The binder covers a largely helical surface of a cysteine desulfurase from Fructilactobacillus florum, where charged and hydrophobic side chains mingle, edged by strands and loops. Every structure and binding outcome here is computed, not measured.

Target sequence: MQFKTEVRLPNSPMSYRLNPEIKVFTLLDLNFTKSKRGNYELQQSLGTAPGSAKEIKLKLTISNDLTTFKMAVVDSTGLQTINIFKQPADQAVQERFNFTIRQLVLRKVLTVTKLPD

Starting antibody Fv: VH: DVQLQESGPSLVKPSQTLSLTCSVTGDSTRIYEWSWIRKFPGNRLEYMGFVLLKGITGYNPSLKSRISITRDTSKNQYYLDLNSVTTEDTATYYCANLLKFYWGQGTLVTVSA VL: DIVLTQSPATLSVTPGNSVSLSCRASQSVSNYFHWYQQKSHESPRLLIKYASTLESGIPSRFSGSGSGTDFTLSINSVETEDFGMYFCQQDNYLHSTFGGGTKLEIK

Here is the predicted structure of the unmutated complex.
Amino acid sequence: MQFKTEVRLPNSPMSYRLNPEIKVFTLLDLNFTKSKRGNYELQQSLGTAPGSAKEIKLKLTISNDLTTFKMAVVDSTGLQTINIFKQPADQAVQERFNFTIRQLVLRKVLTVTKLPD
Amino acid sequence: DVQLQESGPSLVKPSQTLSLTCSVTGDSTRIYEWSWIRKFPGNRLEYMGFVLLKGITGYNPSLKSRISITRDTSKNQYYLDLNSVTTEDTATYYCANLLKFYWGQGTLVTVSA
Amino acid sequence: DIVLTQSPATLSVTPGNSVSLSCRASQSVSNYFHWYQQKSHESPRLLIKYASTLESGIPSRFSGSGSGTDFTLSINSVETEDFGMYFCQQDNYLHSTFGGGTKLEIK
Repeated sequence: MQFKTEVRLPNSPMSYRLNPEIKVFTLLDLNFTKSKRGNYELQQSLGTAPGSAKEIKLKLTISNDLTTFKMAVVDSTGLQTINIFKQPADQAVQERFNFTIRQLVLRKVLTVTKLPD
Repeated sequence: DVQLQESGPSLVKPSQTLSLTCSVTGDSTRIYEWSWIRKFPGNRLEYMGFVLLKGITGYNPSLKSRISITRDTSKNQYYLDLNSVTTEDTATYYCANLLKFYWGQGTLVTVSA
Repeated sequence: DIVLTQSPATLSVTPGNSVSLSCRASQSVSNYFHWYQQKSHESPRLLIKYASTLESGIPSRFSGSGSGTDFTLSINSVETEDFGMYFCQQDNYLHSTFGGGTKLEIK
């Protein structure tokens, strides 16, 4: 995946951007870790047993200058993208994704725009 | 400042849908998250769910099949629907914004035959 | 769910004495942790936000400490207006949860 200023997940009606007021101490409080390249990384379980082969995670990487990011829902390896908005939807995973987005919005990490349809 | 006011019926019969409105007044232009919380007899608080201004919702798993939170942004109103209520849903219901810590005054809803 | 366990369930105090209320989380909530007071027939009143930040308009006899899993609300020299229920809240991850409350009552 490439760093972008705007991210849309497959079949999601929403578009995401970094909040321009984003702050490093907020990322660390939200359990982001700093990589060797200086990027801020989060892997958040979406309700499957952590560490299991069936784990589904939100993977979010924010560039060290806080201007671009990558975001995807991935499998336990962190390499394979999972489409959680495809019908029929896994409701429990979507609910946990939405609570994670709520926190990222409330803590001024992300902003959300509904795409025209 | 922002003020929140819950409104709706104070008495609902079992098996019916409980429907409440949160009316928001004041400068809400920087507010994009609204939550519903309830307090049971015996003082236990339960987070019910939220809606973001852009329509993303999330619900407590204990309620997920029965709860719907919606909005009408043109009226600056936010709605709670709780289906198939029982006497265990008797509680004081609050709307709130948990970023700025605004709470409504609460409305007691009794579920009784 | 993240369980918040408040102790004691009831705390009796003579006005003028100081008290501490405990709240323990079942897993780390960092500092996304808040304290409320609630009197009968009122909405919750925020006292302390983010573990230790005193809310504007709250008397300085209230203070909060702790992080991660163990949190304390302290009230120096309790006044008669302080009696009522106290709740802790976490809002760090997934849906918010609340403690069961501590009733502060006159001894």

HC and LC mark the binder's heavy and light chains, each numbered sequentially. The incumbent is the best design so far, initially the starting one.

## Candidate 1

Do L to V at HC position 52 and G to D at HC position 58 leave affinity intact?

Prediction: No, it drops sharply. In the incumbent's CDR-H2, HC L52 rests against target R102, and HC G58 grazes target E95 and F99. The candidate finds no reliable placement. Aspartate may crowd that spot or repel E95, though the shorter valine could also contribute.

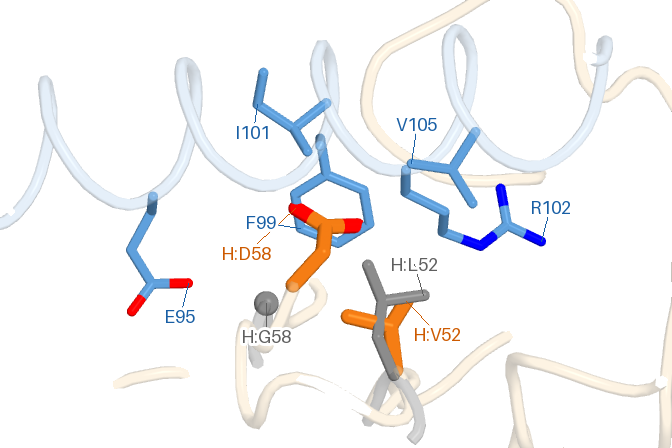
HC L52V and G58D are overlaid on the earlier pose near target E95, F99 and R102, with old side chains gray, new ones orange and target residues blue. Each close-up shows one of several predicted models, with close polar atoms joined by dashes; a bond that most other predictions lack is treated as absent in the text.

## Candidate 2

With G to D at HC position 58 and L to P at LC position 94, would the binder hold on more firmly?

Prediction: No, far less firmly. LC L94, in CDR-L3, ordinarily lies against target R96, but this candidate's binding mode is uncertain. Proline could distort the loop, and HC D58 is again a suspect.

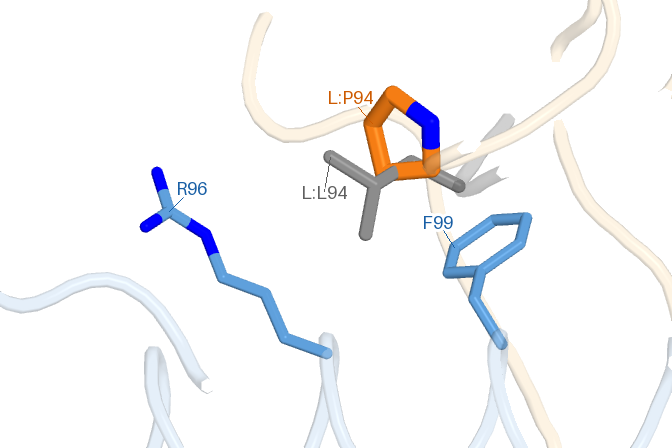
LC L94P is overlaid on the earlier pose beside target R96 and F99.

## Candidate 3

Is the variant with F to H at HC position 50 and L to D at LC position 94 a stronger binder than the incumbent?

Prediction: No, much weaker, with no dependable docking. HC F50, in CDR-H2, normally meets target N98, F99 and R102. Both substitutions make hydrophobic contact residues more polar, which probably suits this patch poorly.

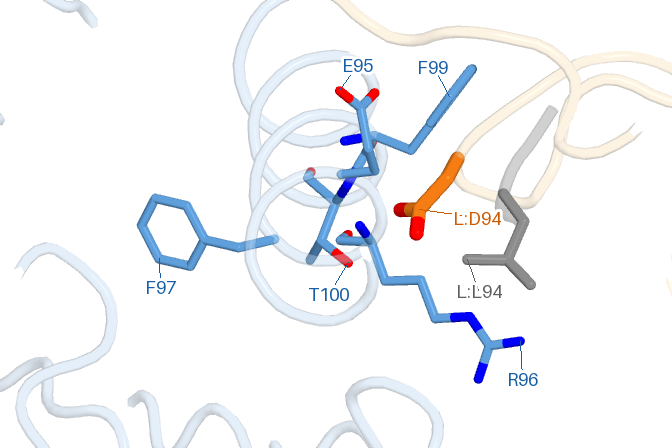
LC L94D is overlaid on the earlier pose near target E95, R96 and F99.

## Candidate 4

What's the verdict on F to Y at HC position 50 with S to W at LC position 30?

Prediction: Unfavourable, with much weaker binding and no trustworthy pose. LC S30, in CDR-L1, only brushes target D29. Tryptophan adds considerable bulk there, while tyrosine brings a hydroxyl into the patch around target F99. Either could be responsible.

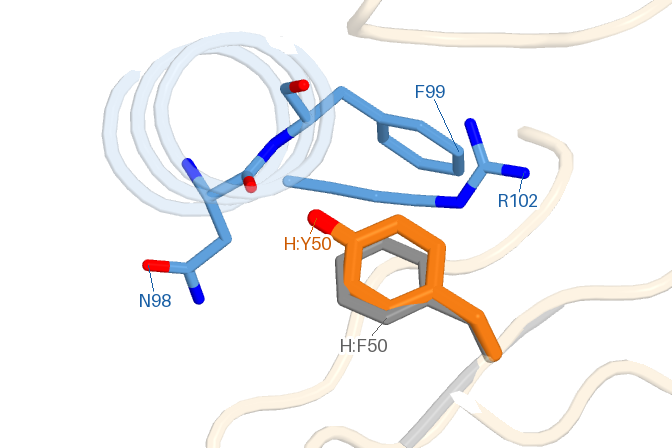
HC F50Y is overlaid on the earlier pose beside target N98, F99 and R102.

## Candidate 5

Would you say K to E at HC position 54 and I to L at HC position 56 raise binding?

Prediction: They do, and this becomes the incumbent. In CDR-H2, HC E54 keeps the lysine's contact with target V112. HC L56 still meets target M14 but trades N98 and V112 for I101, perhaps a better hydrophobic fit. Elsewhere, hydrogen bonds form to target Q91 and D29 while one to Q103 disappears, so no single change gets the credit.

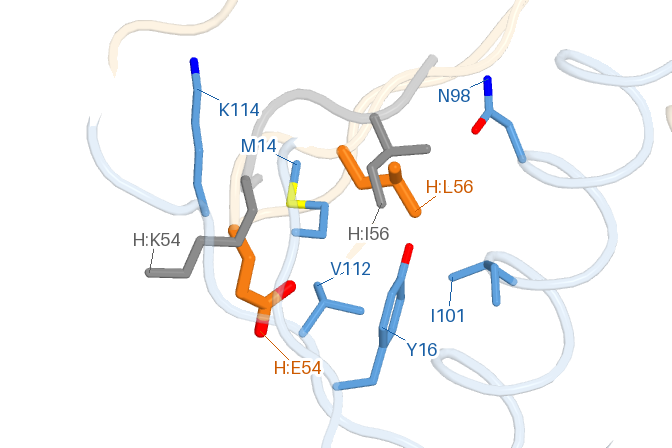
HC I56L and K54E appear with target M14, N98, I101 and V112.

## Candidate 6

Do Y to F at HC position 32 and Y to R at HC position 59 leave affinity intact?

Prediction: No, it drops. HC F32, in CDR-H1, reaches target R102, V105 and V112, where tyrosine had no stable contact. HC R59, in CDR-H2, forms a salt bridge with target E95 in place of a backbone hydrogen bond. Contacts with target Q91 and A92 vanish, which may outweigh the gains.

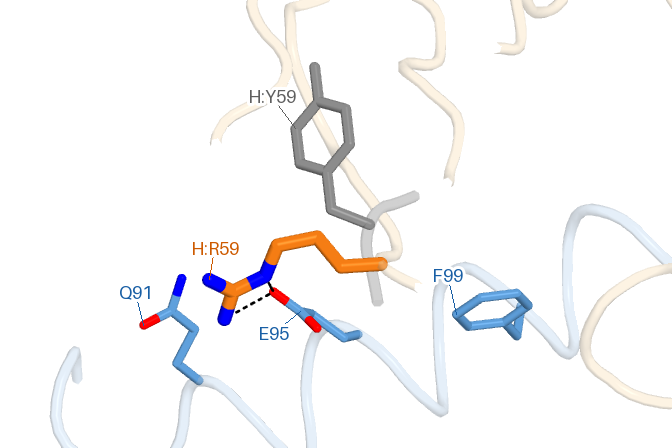
HC Y59R appears with target Q91, E95 and F99.

## Candidate 7

With E to R at HC position 54 and Y to F at HC position 59, would the binder hold on more firmly?

Prediction: Yes, and both substitutions carry forward. HC R54 only skims target V112, T113 and K114. HC F59 keeps the backbone hydrogen bond to target E95 and also leans against that residue, while HC L56 picks up target N98. Closer packing along the helix may explain the gain.

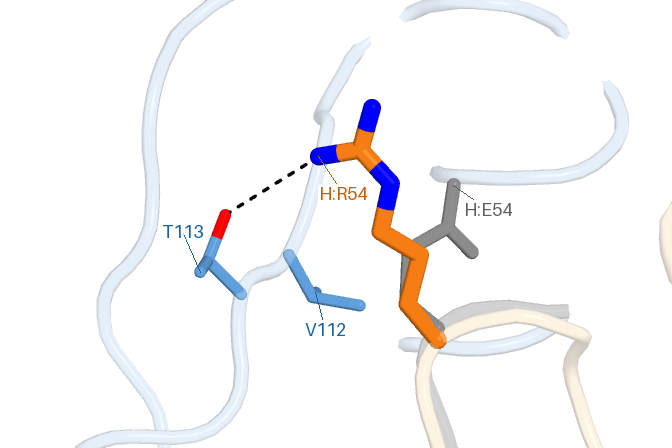
HC E54R appears with target V112 and T113.

## Candidate 8

Is the variant with S to Y at LC position 30 and Y to Q at LC position 50 a stronger binder?

Prediction: No, weaker. LC Y30 gains packing and a hydrogen bond with target N31. In CDR-L2, however, LC Y50 lay against target R107 and hydrogen-bonded to it, and glutamine keeps neither contact. Aromatic rings pair well with arginine, so that loss plausibly dominates.

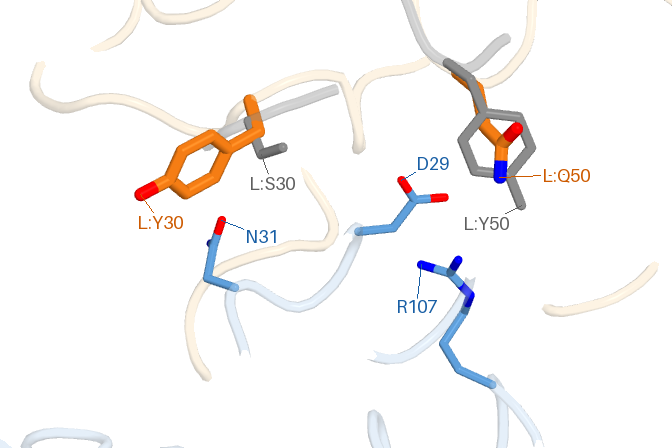
LC S30Y and Y50Q appear with target D29, N31 and R107.

## Candidate 9

What's the verdict on L to F at HC position 56 with F to Y at HC position 59?

Prediction: Unfavourable, with weaker binding. HC F56 adds target V112 to leucine's contacts, but neighbouring HC T57 loses its backbone hydrogen bond to target N98. HC Y59 still bonds to target E95 without packing against it. The larger ring at 56 may displace the loop.

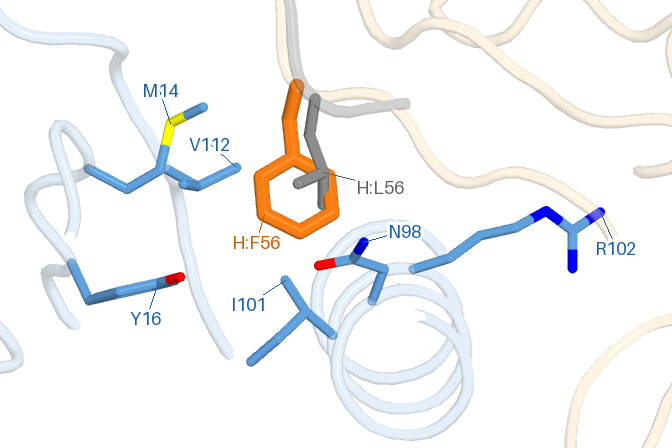
HC L56F appears with target M14, N98, I101 and V112.

## Candidate 10

Would you say G to T at HC position 55 and G to D at HC position 58 raise binding?

Prediction: They don't; they lower it greatly, leaving no credible placement. HC G55 lightly touches target M14, and HC G58 lies by target E95, N98 and F99. CDR-H2 may need glycine's small size or backbone freedom at either position.

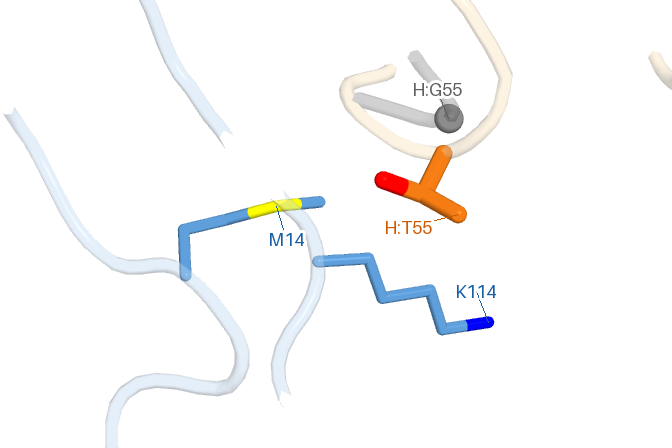
HC G55T is overlaid on the earlier pose near target M14 and K114.

## Candidate 11

Do S to Y at HC position 35 and G to I at HC position 58 leave affinity intact?

Prediction: No, it falls steeply, and the docking is unreliable. HC S35, in CDR-H1, just reaches target R102, and a tyrosine may not fit. Uncharged isoleucine at 58 fares as badly as aspartate, suggesting a shortage of space, although neither is tested alone.

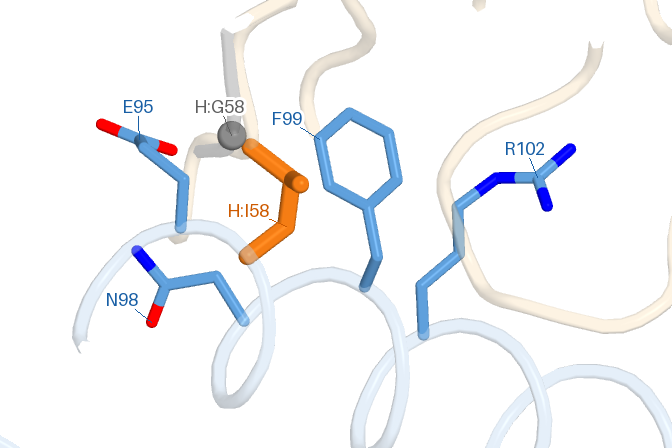
HC G58I is overlaid on the earlier pose beside target E95, N98, F99 and R102.

## Candidate 12

With D to H at LC position 91 and Y to F at LC position 93, would the binder hold on more firmly?

Prediction: No, far less firmly. In CDR-L3, LC H91 offers target R102 only a hydrogen bond, giving up aspartate's salt bridge and backbone bond to target Q103. LC F93 lacks the hydroxyl to bond with the backbone of target L30, and loses target L42 and L104. Both losses probably matter.

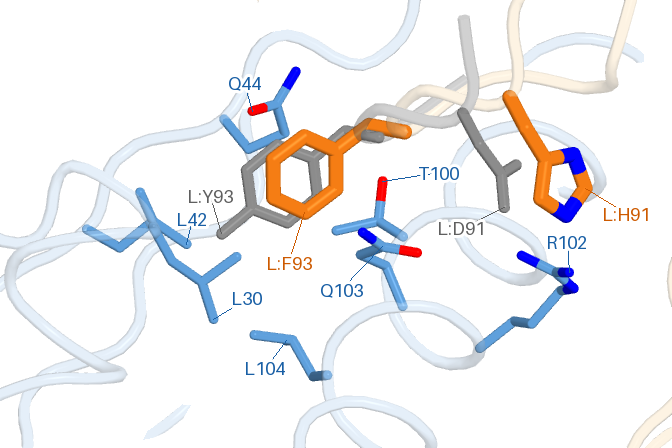
LC Y93F and D91H appear with target L30, L42, R102, Q103 and L104.

## Candidate 13

Is the variant with E to F at HC position 33 and N to D at LC position 92 a stronger binder?

Prediction: No, much weaker. HC F33, in CDR-H1, contacts target R102, V105 and L106 but cannot keep glutamate's salt bridge to R102. In CDR-L3, LC D92 pairs with target R107, where asparagine only grazed target Q103. The new salt bridge apparently cannot replace the old one.

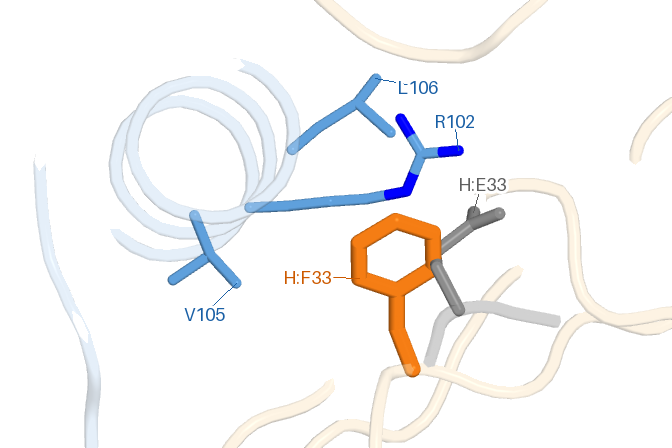
HC E33F appears with target R102, V105 and L106.

## Candidate 14

What's the verdict on R to E at HC position 54 with Y to N at LC position 32?

Prediction: Favourable, with improved binding, making this the incumbent. HC E54 settles against target T113. In CDR-L1, LC N32 replaces tyrosine's packing on target L30 and R107 with a hydrogen bond to R107, and LC N31 now bonds to target D29. The smaller residue may let this loop make better polar contacts.

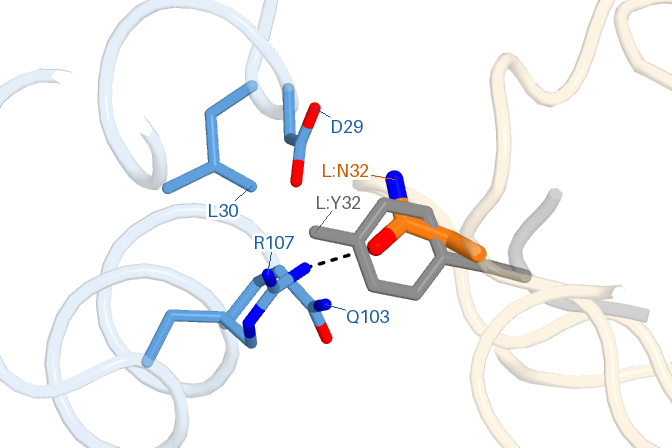
LC Y32N appears with target D29, L30, Q103 and R107.

## Candidate 15

Would you say F to Y at HC position 50 and Y to F at LC position 50 raise binding?

Prediction: They don't; they lower it greatly. HC Y50 keeps its packing and adds a hydrogen bond to the backbone of target N98, but LC F50 hardly reaches target R107. HC E33 loses packing on target R102, and LC N31 its bond to target D29. Both candidates carrying HC Y50 fare badly, casting suspicion on its hydroxyl without isolating it.

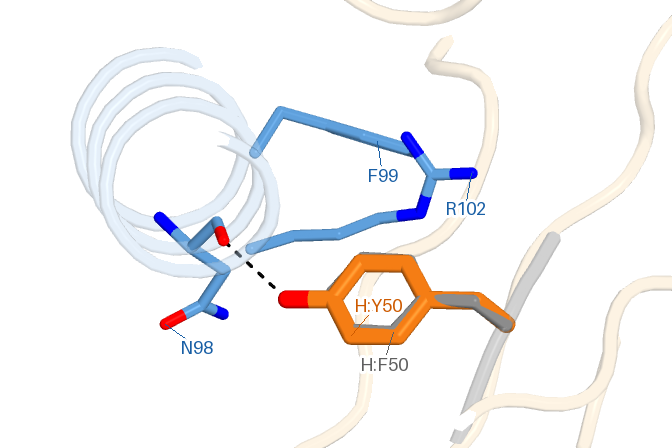
HC F50Y appears with target N98, F99 and R102.

## Candidate 16

Do Y to N at HC position 32 and F to N at HC position 59 leave affinity intact?

Prediction: Yes, it is about the same, and the incumbent stays. HC N32 loosens tyrosine's contact with target V105, while HC N59 preserves the backbone bond to target E95. Contacts with target R107 from LC N32 and Y50 disappear, and HC P61 gains target A92. The contacts don't clearly explain the tie.

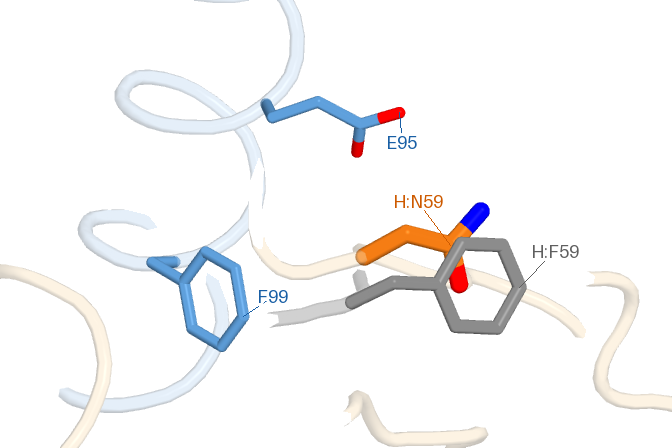
HC F59N appears with target E95 and F99.

## What the predictions favour

The best design is candidate 14, carrying HC E54, L56 and F59 and LC N32. It has a confidently modelled interface and is predicted to bind far better than the start.

Final sequences: VH: DVQLQESGPSLVKPSQTLSLTCSVTGDSTRIYEWSWIRKFPGNRLEYMGFVLLEGLTGFNPSLKSRISITRDTSKNQYYLDLNSVTTEDTATYYCANLLKFYWGQGTLVTVSA VL: DIVLTQSPATLSVTPGNSVSLSCRASQSVSNNFHWYQQKSHESPRLLIKYASTLESGIPSRFSGSGSGTDFTLSINSVETEDFGMYFCQQDNYLHSTFGGGTKLEIK

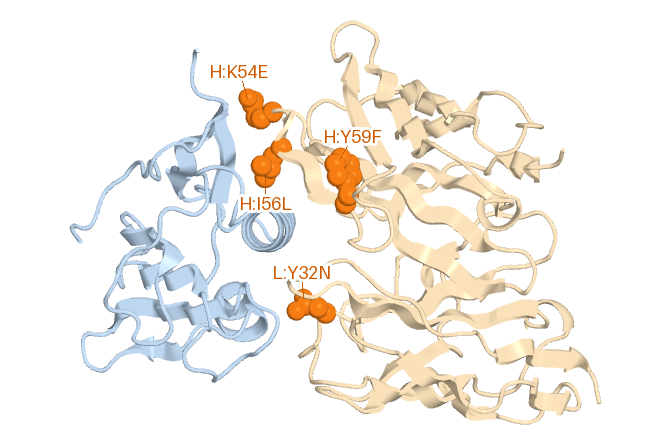
The final complex shows the target in pale blue, the binder in pale orange and side chains that differ from the start as orange spheres.

Because substitutions come in pairs, preferences at single positions are inferences. The predictions favour acidic side chains at HC 33 and LC 91 for target R102, and hydrophobic ones at HC 50 and LC 94 along the helix bearing target R96 and F99. They favour leucine at HC 56 against target M14 and I101, and tyrosine at LC 93 to combine packing with a bond to the backbone of target L30. Around target D29 and R107, they favour LC N31, N32 and Y50.

HC 54 appears to accept either charge, and HC 59 can bond to target E95 through its backbone without a ring. The predictions argue against replacing the glycines at HC 55 and 58, adding bulk at HC 35 or 56, putting tyrosine at HC 50, or giving up either salt bridge to target R102 for new contacts elsewhere.